Side-chain swaps in a minibinder against a Paracoccus DUF4123 protein

The target is a DUF4123 domain-containing protein from Paracoccus, possibly just one domain of it.

Target sequence: MTRLEGLSPLDEQLGSFPKRAVIDLLEPLLFPPERPPSPEMPEGTPRAYAILDAAKLVNLSETLETSGLPHRCLFKGAAQETWGHVAPWLVALDQENRLTRRLFTQGEGPVGLWDLAPALYFTSTLGLHELWRHFRKFTRIEDEAGKWIYFRFWEAISIRMLYLSRDLPSAAAFFRPCPVLIAPVPREGACLIVSQSLSAPGMSPPPPALMETAP

Starting minibinder: MRRRREFVKYHLAFVLQAFQKTADSGGEVLFELAEVILELIESFSDPSDELVIKIRGVVERMRETKGTDPEEFRRDVKELVKLLRAYRRRLDRE

Folding the sequences together gives this model.
């Protein structure tokens, strides 16, 4: 796990770029040059995604609808109807999309979102539905008394704890579909970056201690 | 302030589970987890709080024992778990 420091968001009013603008440093990681599938790389280029925290973004579901980005709430059914306004949302990012740029912009004008720390970013060769099934397994954990509690896995402190515990099969499984995972820490001008060269052959799915079926 | 309290309780539950499942792992990993949870507790609670002072004291001992005295480090981990459970119970009552 690596910590990038000295990051500054875009200034949306001037379009200025500090020497270490966060988007300039993160863009090659999230949006590498596209390559078609080939015999050497049958899965092709990993695509960029985010988990967005609706509790930090007013009207996130409506914003996602108007953005044109593919998206899905990690809650479903009645839970989505009741709690979707404060739920985590999986989003497929597009480099040229206005919402994507707002996520890296400081919060003035029509809403720069960077300072709210609303997102966990990652890349994957899996599609939206497969990633949705994957991350739903981590929305709750079992405490030591056997009680299930909601786990906010997308927050930077949670990512740090998961990474530190990666010798556990369940924590390792969290990172497996994500060659690159980025947890912003805007208050510190930093990001936590987990890069995977890891493809441990024959890894089994973790025990369900960190997994959750949907409500 | 209920949202911040739930945030602390979530991470307490995770760290307590991790200590339970990785107790025989390397002392460096367990110490780093202890530092992370201490930082969170100190951001939420009064630093002069008696329980917070005890938690900090144990984490500071863990820094010294993590690579040098496995038996004493294991005792420090058990004491930290006891203190973290007490802290969580206090948050549950609020």
């Amino acid at each position: 796990m690596t910590r990038l420091e000295g990051l500054s968001p875009l200034d949306e009013q001037l379009g200025s770029f500090p020497k270490r603008a966060v988007i300039d440093l993160l863009e090659p990681l999230l949006f590498p040059p596209e390559r078609p599938p080939s015999p050497e790389m049958p899965e092709g280029t990993p695509r960029a995604y985010a988990i967005l925290d609706a509790a930090k973004l007013v009207n996130l579901s409506e914003t996602l609808e108007t953005s044109g980005l593919p998206h899905r709430c990690l809650f479903k059914g009645a839970a989505q109807e009741t709690w979707g306004h404060v739920a985590p949302w999986l989003v497929a990012l597009d480099q040229e999309n206005r919402l994507t740029r707002r996520l890296f912009t400081q919060g003035e004008g029509p809403v720069g979102l960077w300072d709210l720390a609303p997102a966990l970013y990652f890349t994957s060769t899996l599609g939206l539905h497969e990633l949705w099934r994957h991350f739903r397994k981590f929305t709750r954990i079992e405490d030591e008394a056997g009680k299930w509690i909601y786990f906010r896995f997308w927050e930077a402190i949670s990512i740090r704890m998961l990474y530190l515990s990666r010798d556990l099969p369940s924590a390792a499984a969290f990172f497996r579909p994500c060659p690159v995972l980025i947890a912003p820490v805007p208050r510190e001008g930093a990001c936590l970056i987990v890069s995977q060269s890891l493809s441990a052959p024959g890894m089994s799915p973790p025990p369900p201690a960190l997994m959750e079926t949907a409500p | 302030m209920r949202r911040r309290r739930e945030f602390v309780k979530y991470h307490l539950a995770f760290v307590l589970q991790a200590f339970q499942k990785t107790a025989d792992s390397g002392g460096e990993v367990l110490f780093e987890l202890a530092e992370v949870i201490l930082e969170l507790i100190e951001s939420f609670s009064d630093p002069s709080d008696e329980l917070v002072i005890k938690i900090r004291g144990v984490v500071e001992r863990m820094r010294e024992t993590k690579g040098t005295d496995p038996e004493e480090f294991r005792r420090d981990v058990k004491e930290l778990v006891k203190l973290l459970r007490a802290y969580r119970r206090r948050l549950d009552r609020e």

Every structure and outcome here comes from a structure prediction model, and no binding was measured.

1. H11N/F14I/L33I is computed to be unfavorable. In the starting design, H11 and F14 on the binder's helix 1 and L33 on helix 2 all meet the target's M161. H11 also lies against target I157 and hydrogen bonds to S158, F14 reaches target I141, F151 and L162, and L33 touches target L164. The variant has no reliable placement on the target. Shortening or reshaping these side chains probably spoils a shared hydrophobic fit, though no single swap can be blamed.

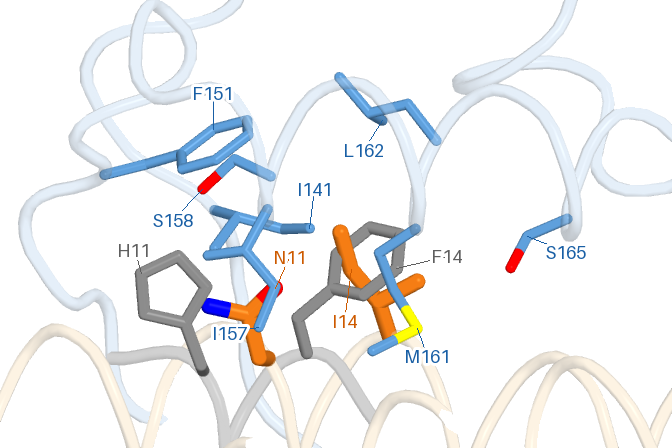
F14I and H11N near target I141, F151, I157, S158 and M161, with old side chains in gray, new ones in orange and target residues in blue. Only one of the repeated predictions is pictured each time, with dashes for its possible hydrogen bonds; the text counts only contacts that most of the models share.

2. K21P is also computed to be unfavorable. The binder's K21 only grazes target L168, yet with proline there the model cannot dock the binder with confidence. So small a contact hardly accounts for that. More likely, proline, which lacks the backbone NH for a helical hydrogen bond, distorts helix 1.

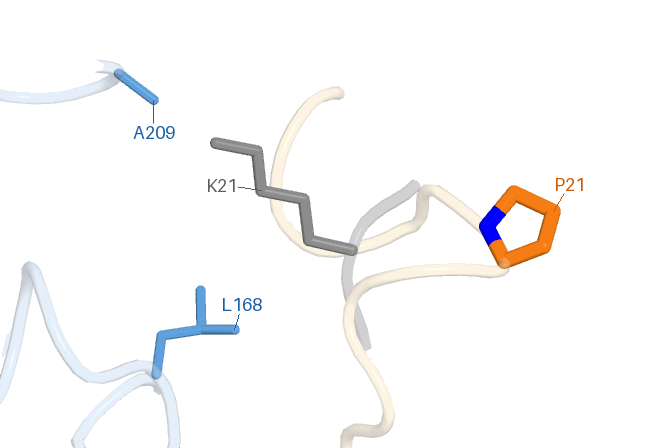
K21P, laid onto the earlier design's pose, beside target L168 and A209.

3. On its own, F14T is computed to be unfavorable. The binder gives up the ring that sits among target I141, F151, M161 and L162, and again no dependable complex emerges. Threonine is small and partly polar, so it presumably leaves this greasy pocket unfilled. The starting design remains the incumbent.

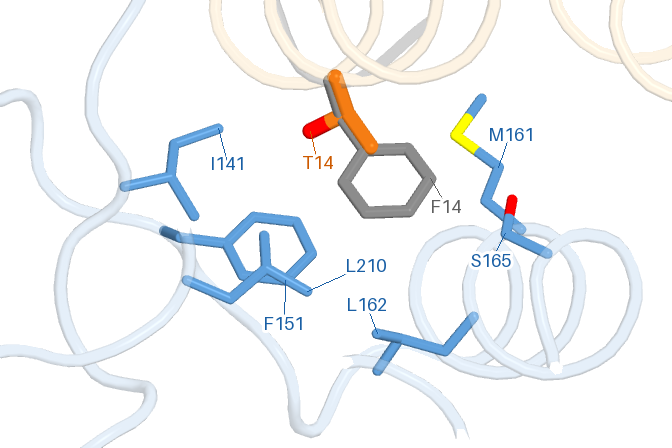
F14T, laid onto the earlier design's pose, among target I141, F151, M161 and L162.

4. Q20K is computed to be favorable and becomes the incumbent. Glutamine and lysine at this helix 1 position both just brush E144, in a target loop, so the contacts don't explain the gain. A positive charge near that acidic residue may help at a distance, although no salt bridge appears.

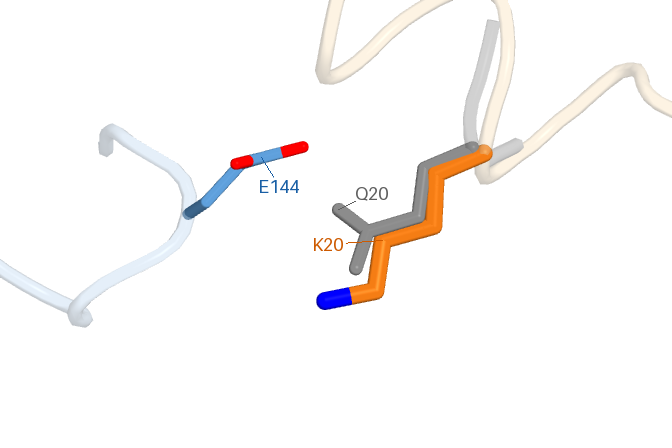
Q20K next to target E144.

5. The swap A18L is computed to be strongly favorable, and it is carried forward. Alanine on helix 1 hardly reaches target S165, whereas leucine rests against both S165 and M161. The binder's F14 loses its own contact with S165, evidently at little cost. The likely explanation is that leucine fills a gap over the target helix and extends the hydrophobic contact around M161.

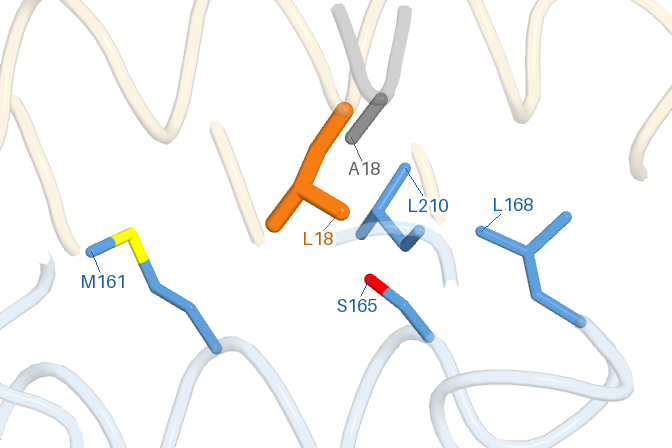
A18L with target M161, S165, L168 and L210.

6. V36L is computed to be unfavorable. Leucine on helix 2 meets the same target residues as valine, I157, R160 and M161, but the binder's neighboring L33 loses touch with M161. This spot seems already full, so the longer side chain may disturb the packing beside it. Valine stays.

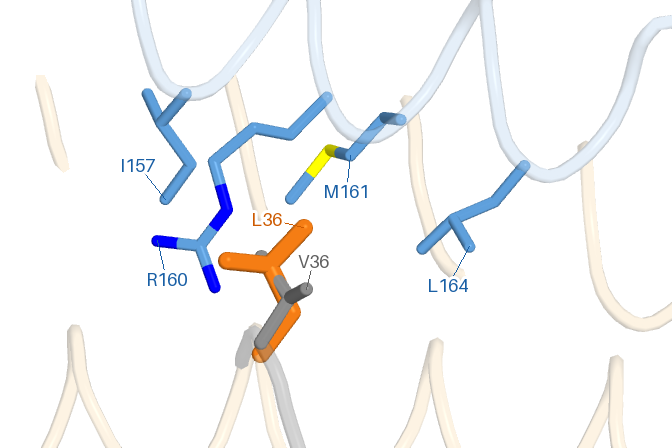
V36L facing target I157, R160, M161 and L164.

7. With H11Q the change is computed to be favorable, giving a new incumbent. Glutamine does what histidine did, lying against target I157 and M161 and hydrogen bonding to S158. The contacts therefore offer no clear reason, though a flexible, neutral amide may make that bond with better geometry than a rigid ring.

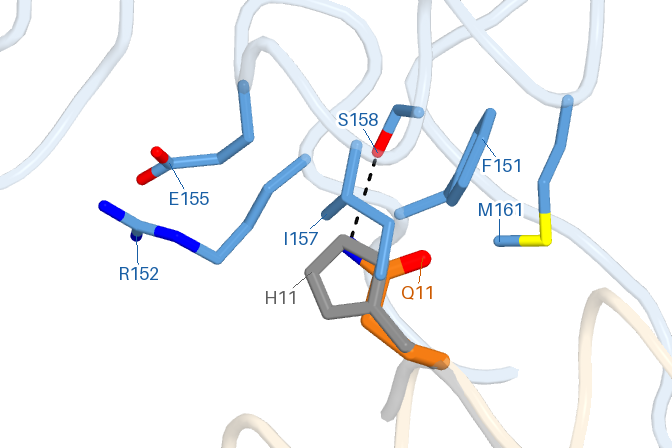
H11Q beside target E155, I157, S158 and M161.

8. K21E is computed to be neutral, and lysine is retained. By now the binder's K21 leans on target L168, and glutamate does likewise, presumably through its aliphatic stem. The binder's Q17 loses a hydrogen bond to the backbone of target E142, with no evident net cost. Tolerance of a charge reversal here supports the idea that proline's problem was the backbone.

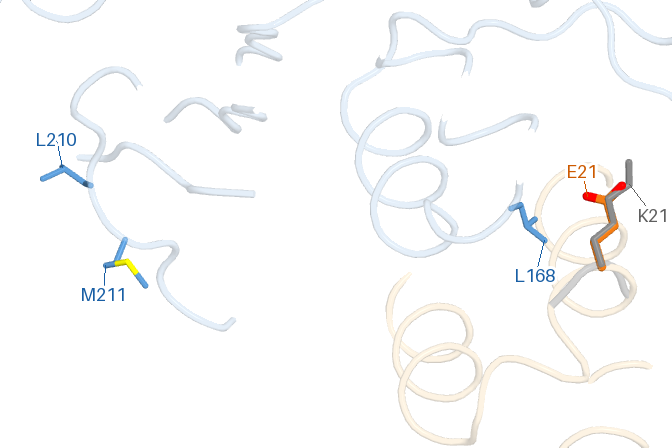
K21E near target L168, L210 and M211.

9. Together, T22A/E32Q/F44Y is computed to make no real difference, so the incumbent stands. Alanine at the binder's position 22 keeps threonine's contact with target L168, and glutamine at 32 keeps glutamate's with target L164. Neither aromatic at 44, on helix 2, engages the target consistently. Preserved contacts fit the unchanged result, although small opposing effects could be hidden.

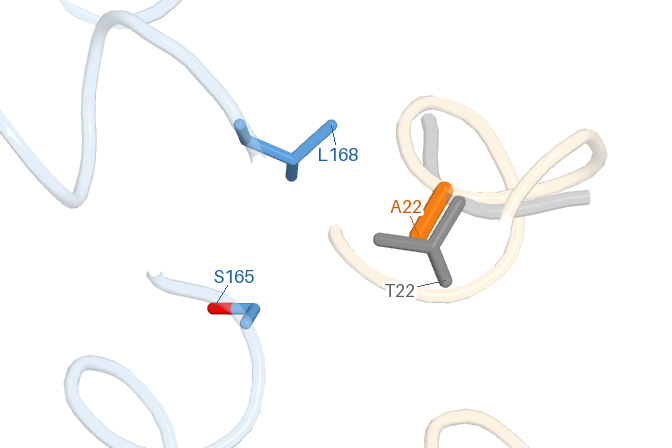
T22A beside target S165 and L168.

10. D92E is computed to be neutral and is not kept. Neither aspartate nor glutamate at this helix 4 position makes lasting contact with the target. The swap conserves the charge and adds only a methylene, leaving the interface little to respond to.

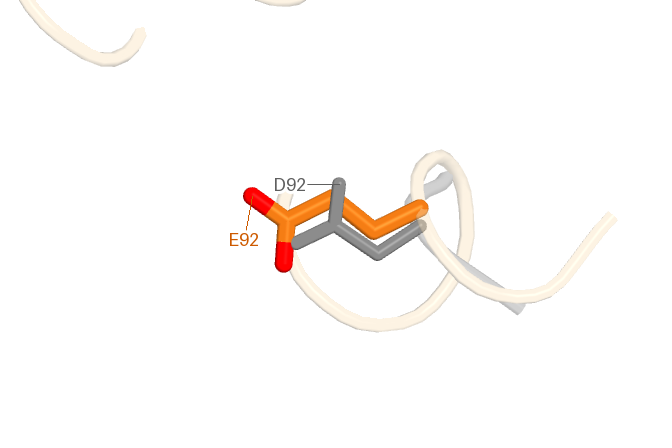
D92E, with no target residue near enough to be drawn.

11. E32A is computed to leave things about as they are, and glutamate stays. Alanine on helix 2 still touches target L164, as glutamate and glutamine do. The contact probably relies on the base of the side chain, with the carboxylate contributing little.

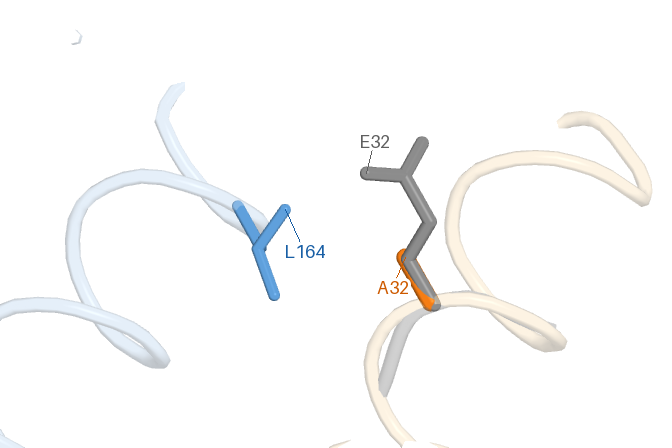
E32A against target L164.

12. Q11M/L33F/L40V is computed to be strongly unfavorable. Methionine at the binder's position 11 keeps target I157 but loses M161 and the hydrogen bond to S158. On helix 2, phenylalanine at 33 adds target S165 to M161 and L164, while valine at 40 scarcely reaches the I157 that leucine covered. Elsewhere, the binder's Y10 picks up target S158, K20 bonds to the backbone of target E144, R88 shifts its salt bridge from target D143 to E144, and F7 leaves target E155. The new contacts do not compensate. Losing the amide at 11, crowding at 33 and thinner packing at 40 are all plausible causes, and this variant cannot separate them.

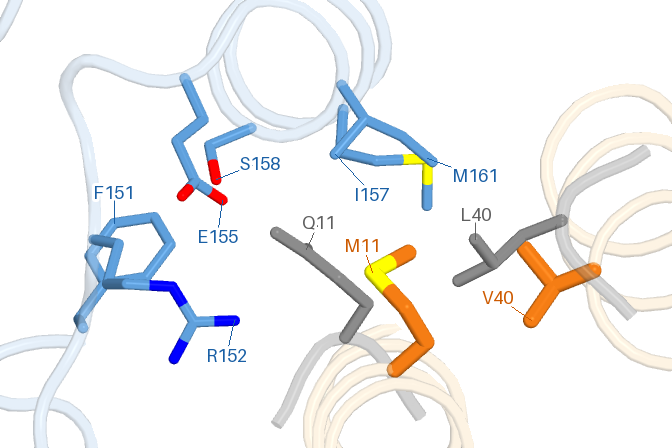
Q11M and L40V around target E155, I157, S158 and M161.

13. Q11R alone is computed to be strongly unfavorable. Arginine keeps the contact with target I157 and forms a salt bridge with target E155, but gives up M161 and the S158 hydrogen bond. The binder's Y10 also bonds to E155, while its F7 loses both E155 and I157. The long, charged side chain apparently turns toward the acidic loop residue and displaces F7. A new salt bridge can be a poor trade for a snug neutral fit.

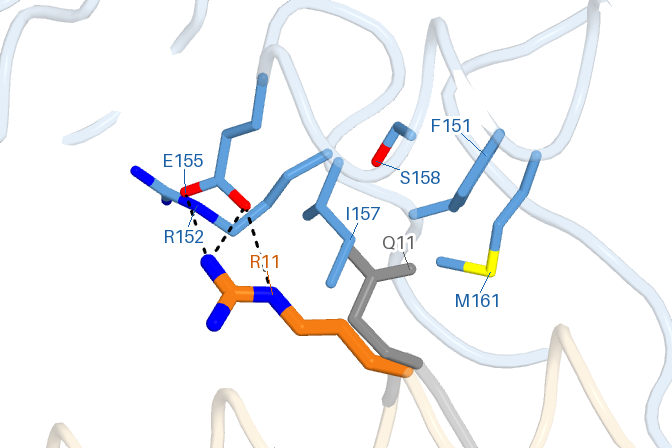
Q11R among target R152, E155, I157, S158 and M161.

14. For S48T, the effect is computed to be neutral, and serine remains. This residue lies in a binder loop and has no persistent target contact in either form, so the extra methyl group probably goes unnoticed at the interface.

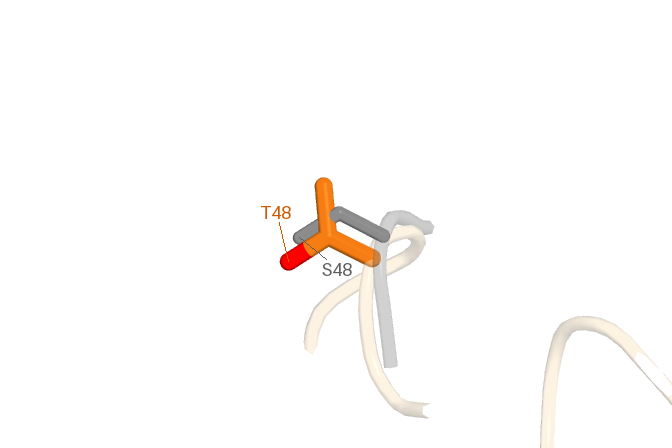
S48T, with no target residue within drawing range.

15. A13P/V36I/R88H is computed to be strongly unfavorable, and the binder shifts on the target. Proline at 13 presses on target D143 and I149, which alanine only skimmed. Isoleucine at 36 holds target M161 but loses I157 and R160, and histidine at 88 gives up arginine's salt bridge to target D143. The binder's Q11 leaves target I157 and S158 for the backbone of Y150, its F7 leaves target E155 and gains M161, and its R3 comes near the like-charged target K56. A proline in the middle of helix 1 is a natural suspect for such a rearrangement, but it is not tested alone.

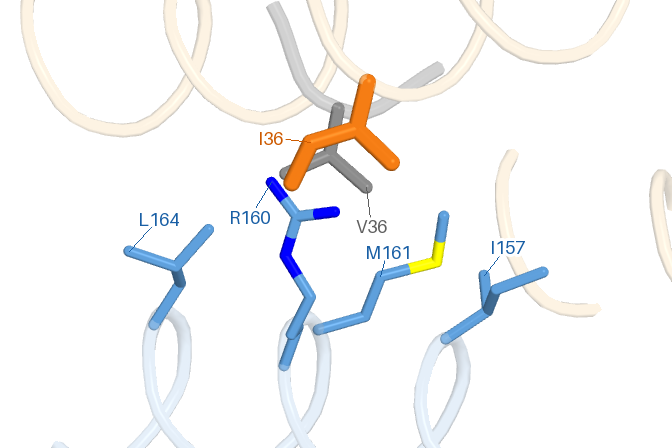
V36I with target I157, R160, M161 and L164.

16. F7H is computed to be neutral, so phenylalanine is kept. Its ring, early in helix 1, lies against target E155 and I157, whereas histidine hydrogen bonds to E155 and leaves I157. At this partly polar site, the bond seems roughly to repay the lost packing.

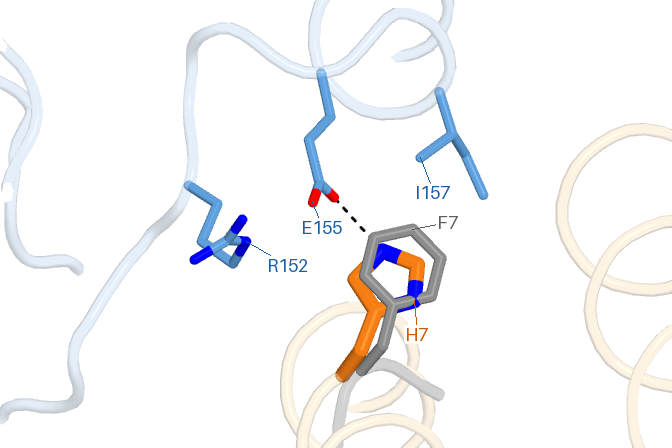
F7H near target R152, E155 and I157.

17. The combination Y10H/T22M/R88Y is computed to be favorable, and all three swaps enter the incumbent. The binder's Y10 by now sits only loosely against target I141, I149, Y150 and R152. Histidine settles onto I149 and hydrogen bonds to the backbone of Y150, on a target strand. Methionine at 22 keeps target L168 and extends to S165. Tyrosine at 88 drops the salt bridge and only grazes target D143. Closer fits at 10 and 22 may outweigh that loss, but the credit belongs to the set.

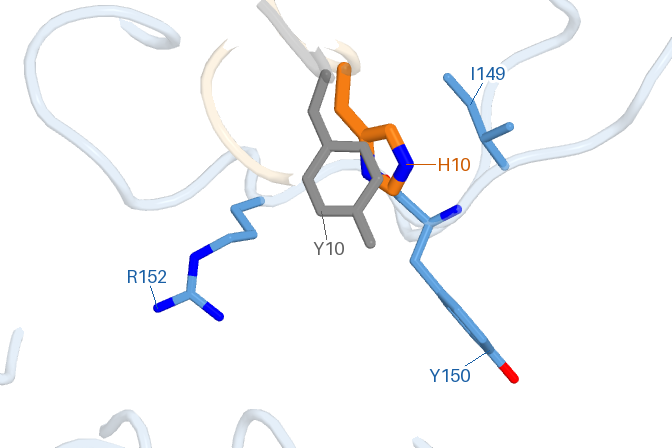
Y10H beside target I149, Y150 and R152.

18. L18E/V36I/L40I is computed to be strongly unfavorable. Glutamate at the binder's position 18 hydrogen bonds to target S165 but abandons leucine's packing on M161. Isoleucine at 36 keeps valine's partners, while isoleucine at 40 all but loses target I157. The binder's F7, Q11 and F14 lose target R152, I157 and I141, respectively, and its R85 and Y88 gain contacts with target E144 and D143. Putting a charge where leucine helped so much is a likely cause, though the helix 2 swaps may share the blame.

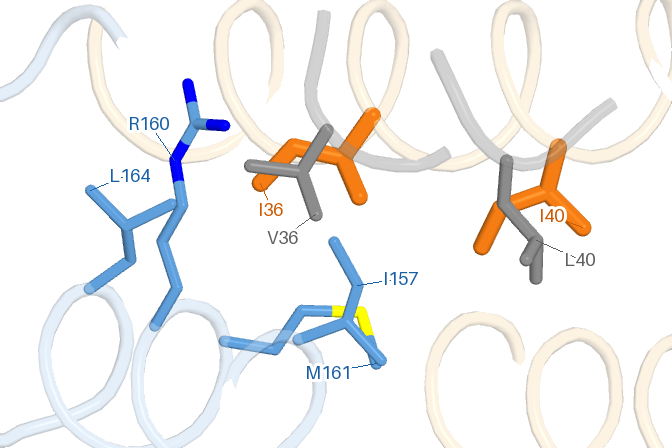
V36I and L40I facing target I157, R160, M161 and L164.

The best design overall is variant 17, which carries Y10H/H11Q/A18L/Q20K/T22M/R88Y. It is computed to be far more favorable than the start, and its interface is predicted with confidence.

Final sequence: MRRRREFVKHQLAFVLQLFKKMADSGGEVLFELAEVILELIESFSDPSDELVIKIRGVVERMRETKGTDPEEFRRDVKELVKLLRAYYRRLDRE

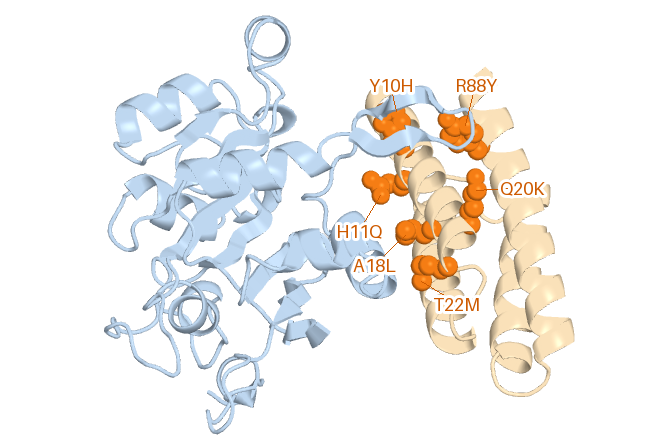
The whole final complex, with the target in pale blue, the binder in pale orange and side chains that differ from the start as orange spheres.

For this target, the predictions favor a hydrophobic face on binder helices 1 and 2, built around target I157, M161 and L164. They favor a large aromatic at binder position 14, filling the pocket of target I141, F151, M161 and L162, and leucine at 18, covering target M161 and S165. The binder's V15, L33, V36 and L40 complete this face, with valine preferred to leucine at 36. At binder position 11 they favor a neutral side chain that both packs and hydrogen bonds to target S158, glutamine being the best tried.

Around that core, the favored design uses the binder's H10 and Q17 to bond to the backbone of target strands, M22 to cover target S165 and L168, and K20 near target E144. Its E39 and R85 form salt bridges with target R160 and E144, though neither is tested by a swap. Binder positions 7, 21 and 32 accept some variety, while conservative swaps at 48 and 92 make no difference.

The predictions argue against a small side chain at binder position 14, arginine at 11 and proline in helix 1. On the weaker evidence of combined swaps, they also discourage a charge at 18 and β-branched replacements for L40. Across these variants, new polar contacts do not make up for lost packing on the target helix that carries I157 and M161.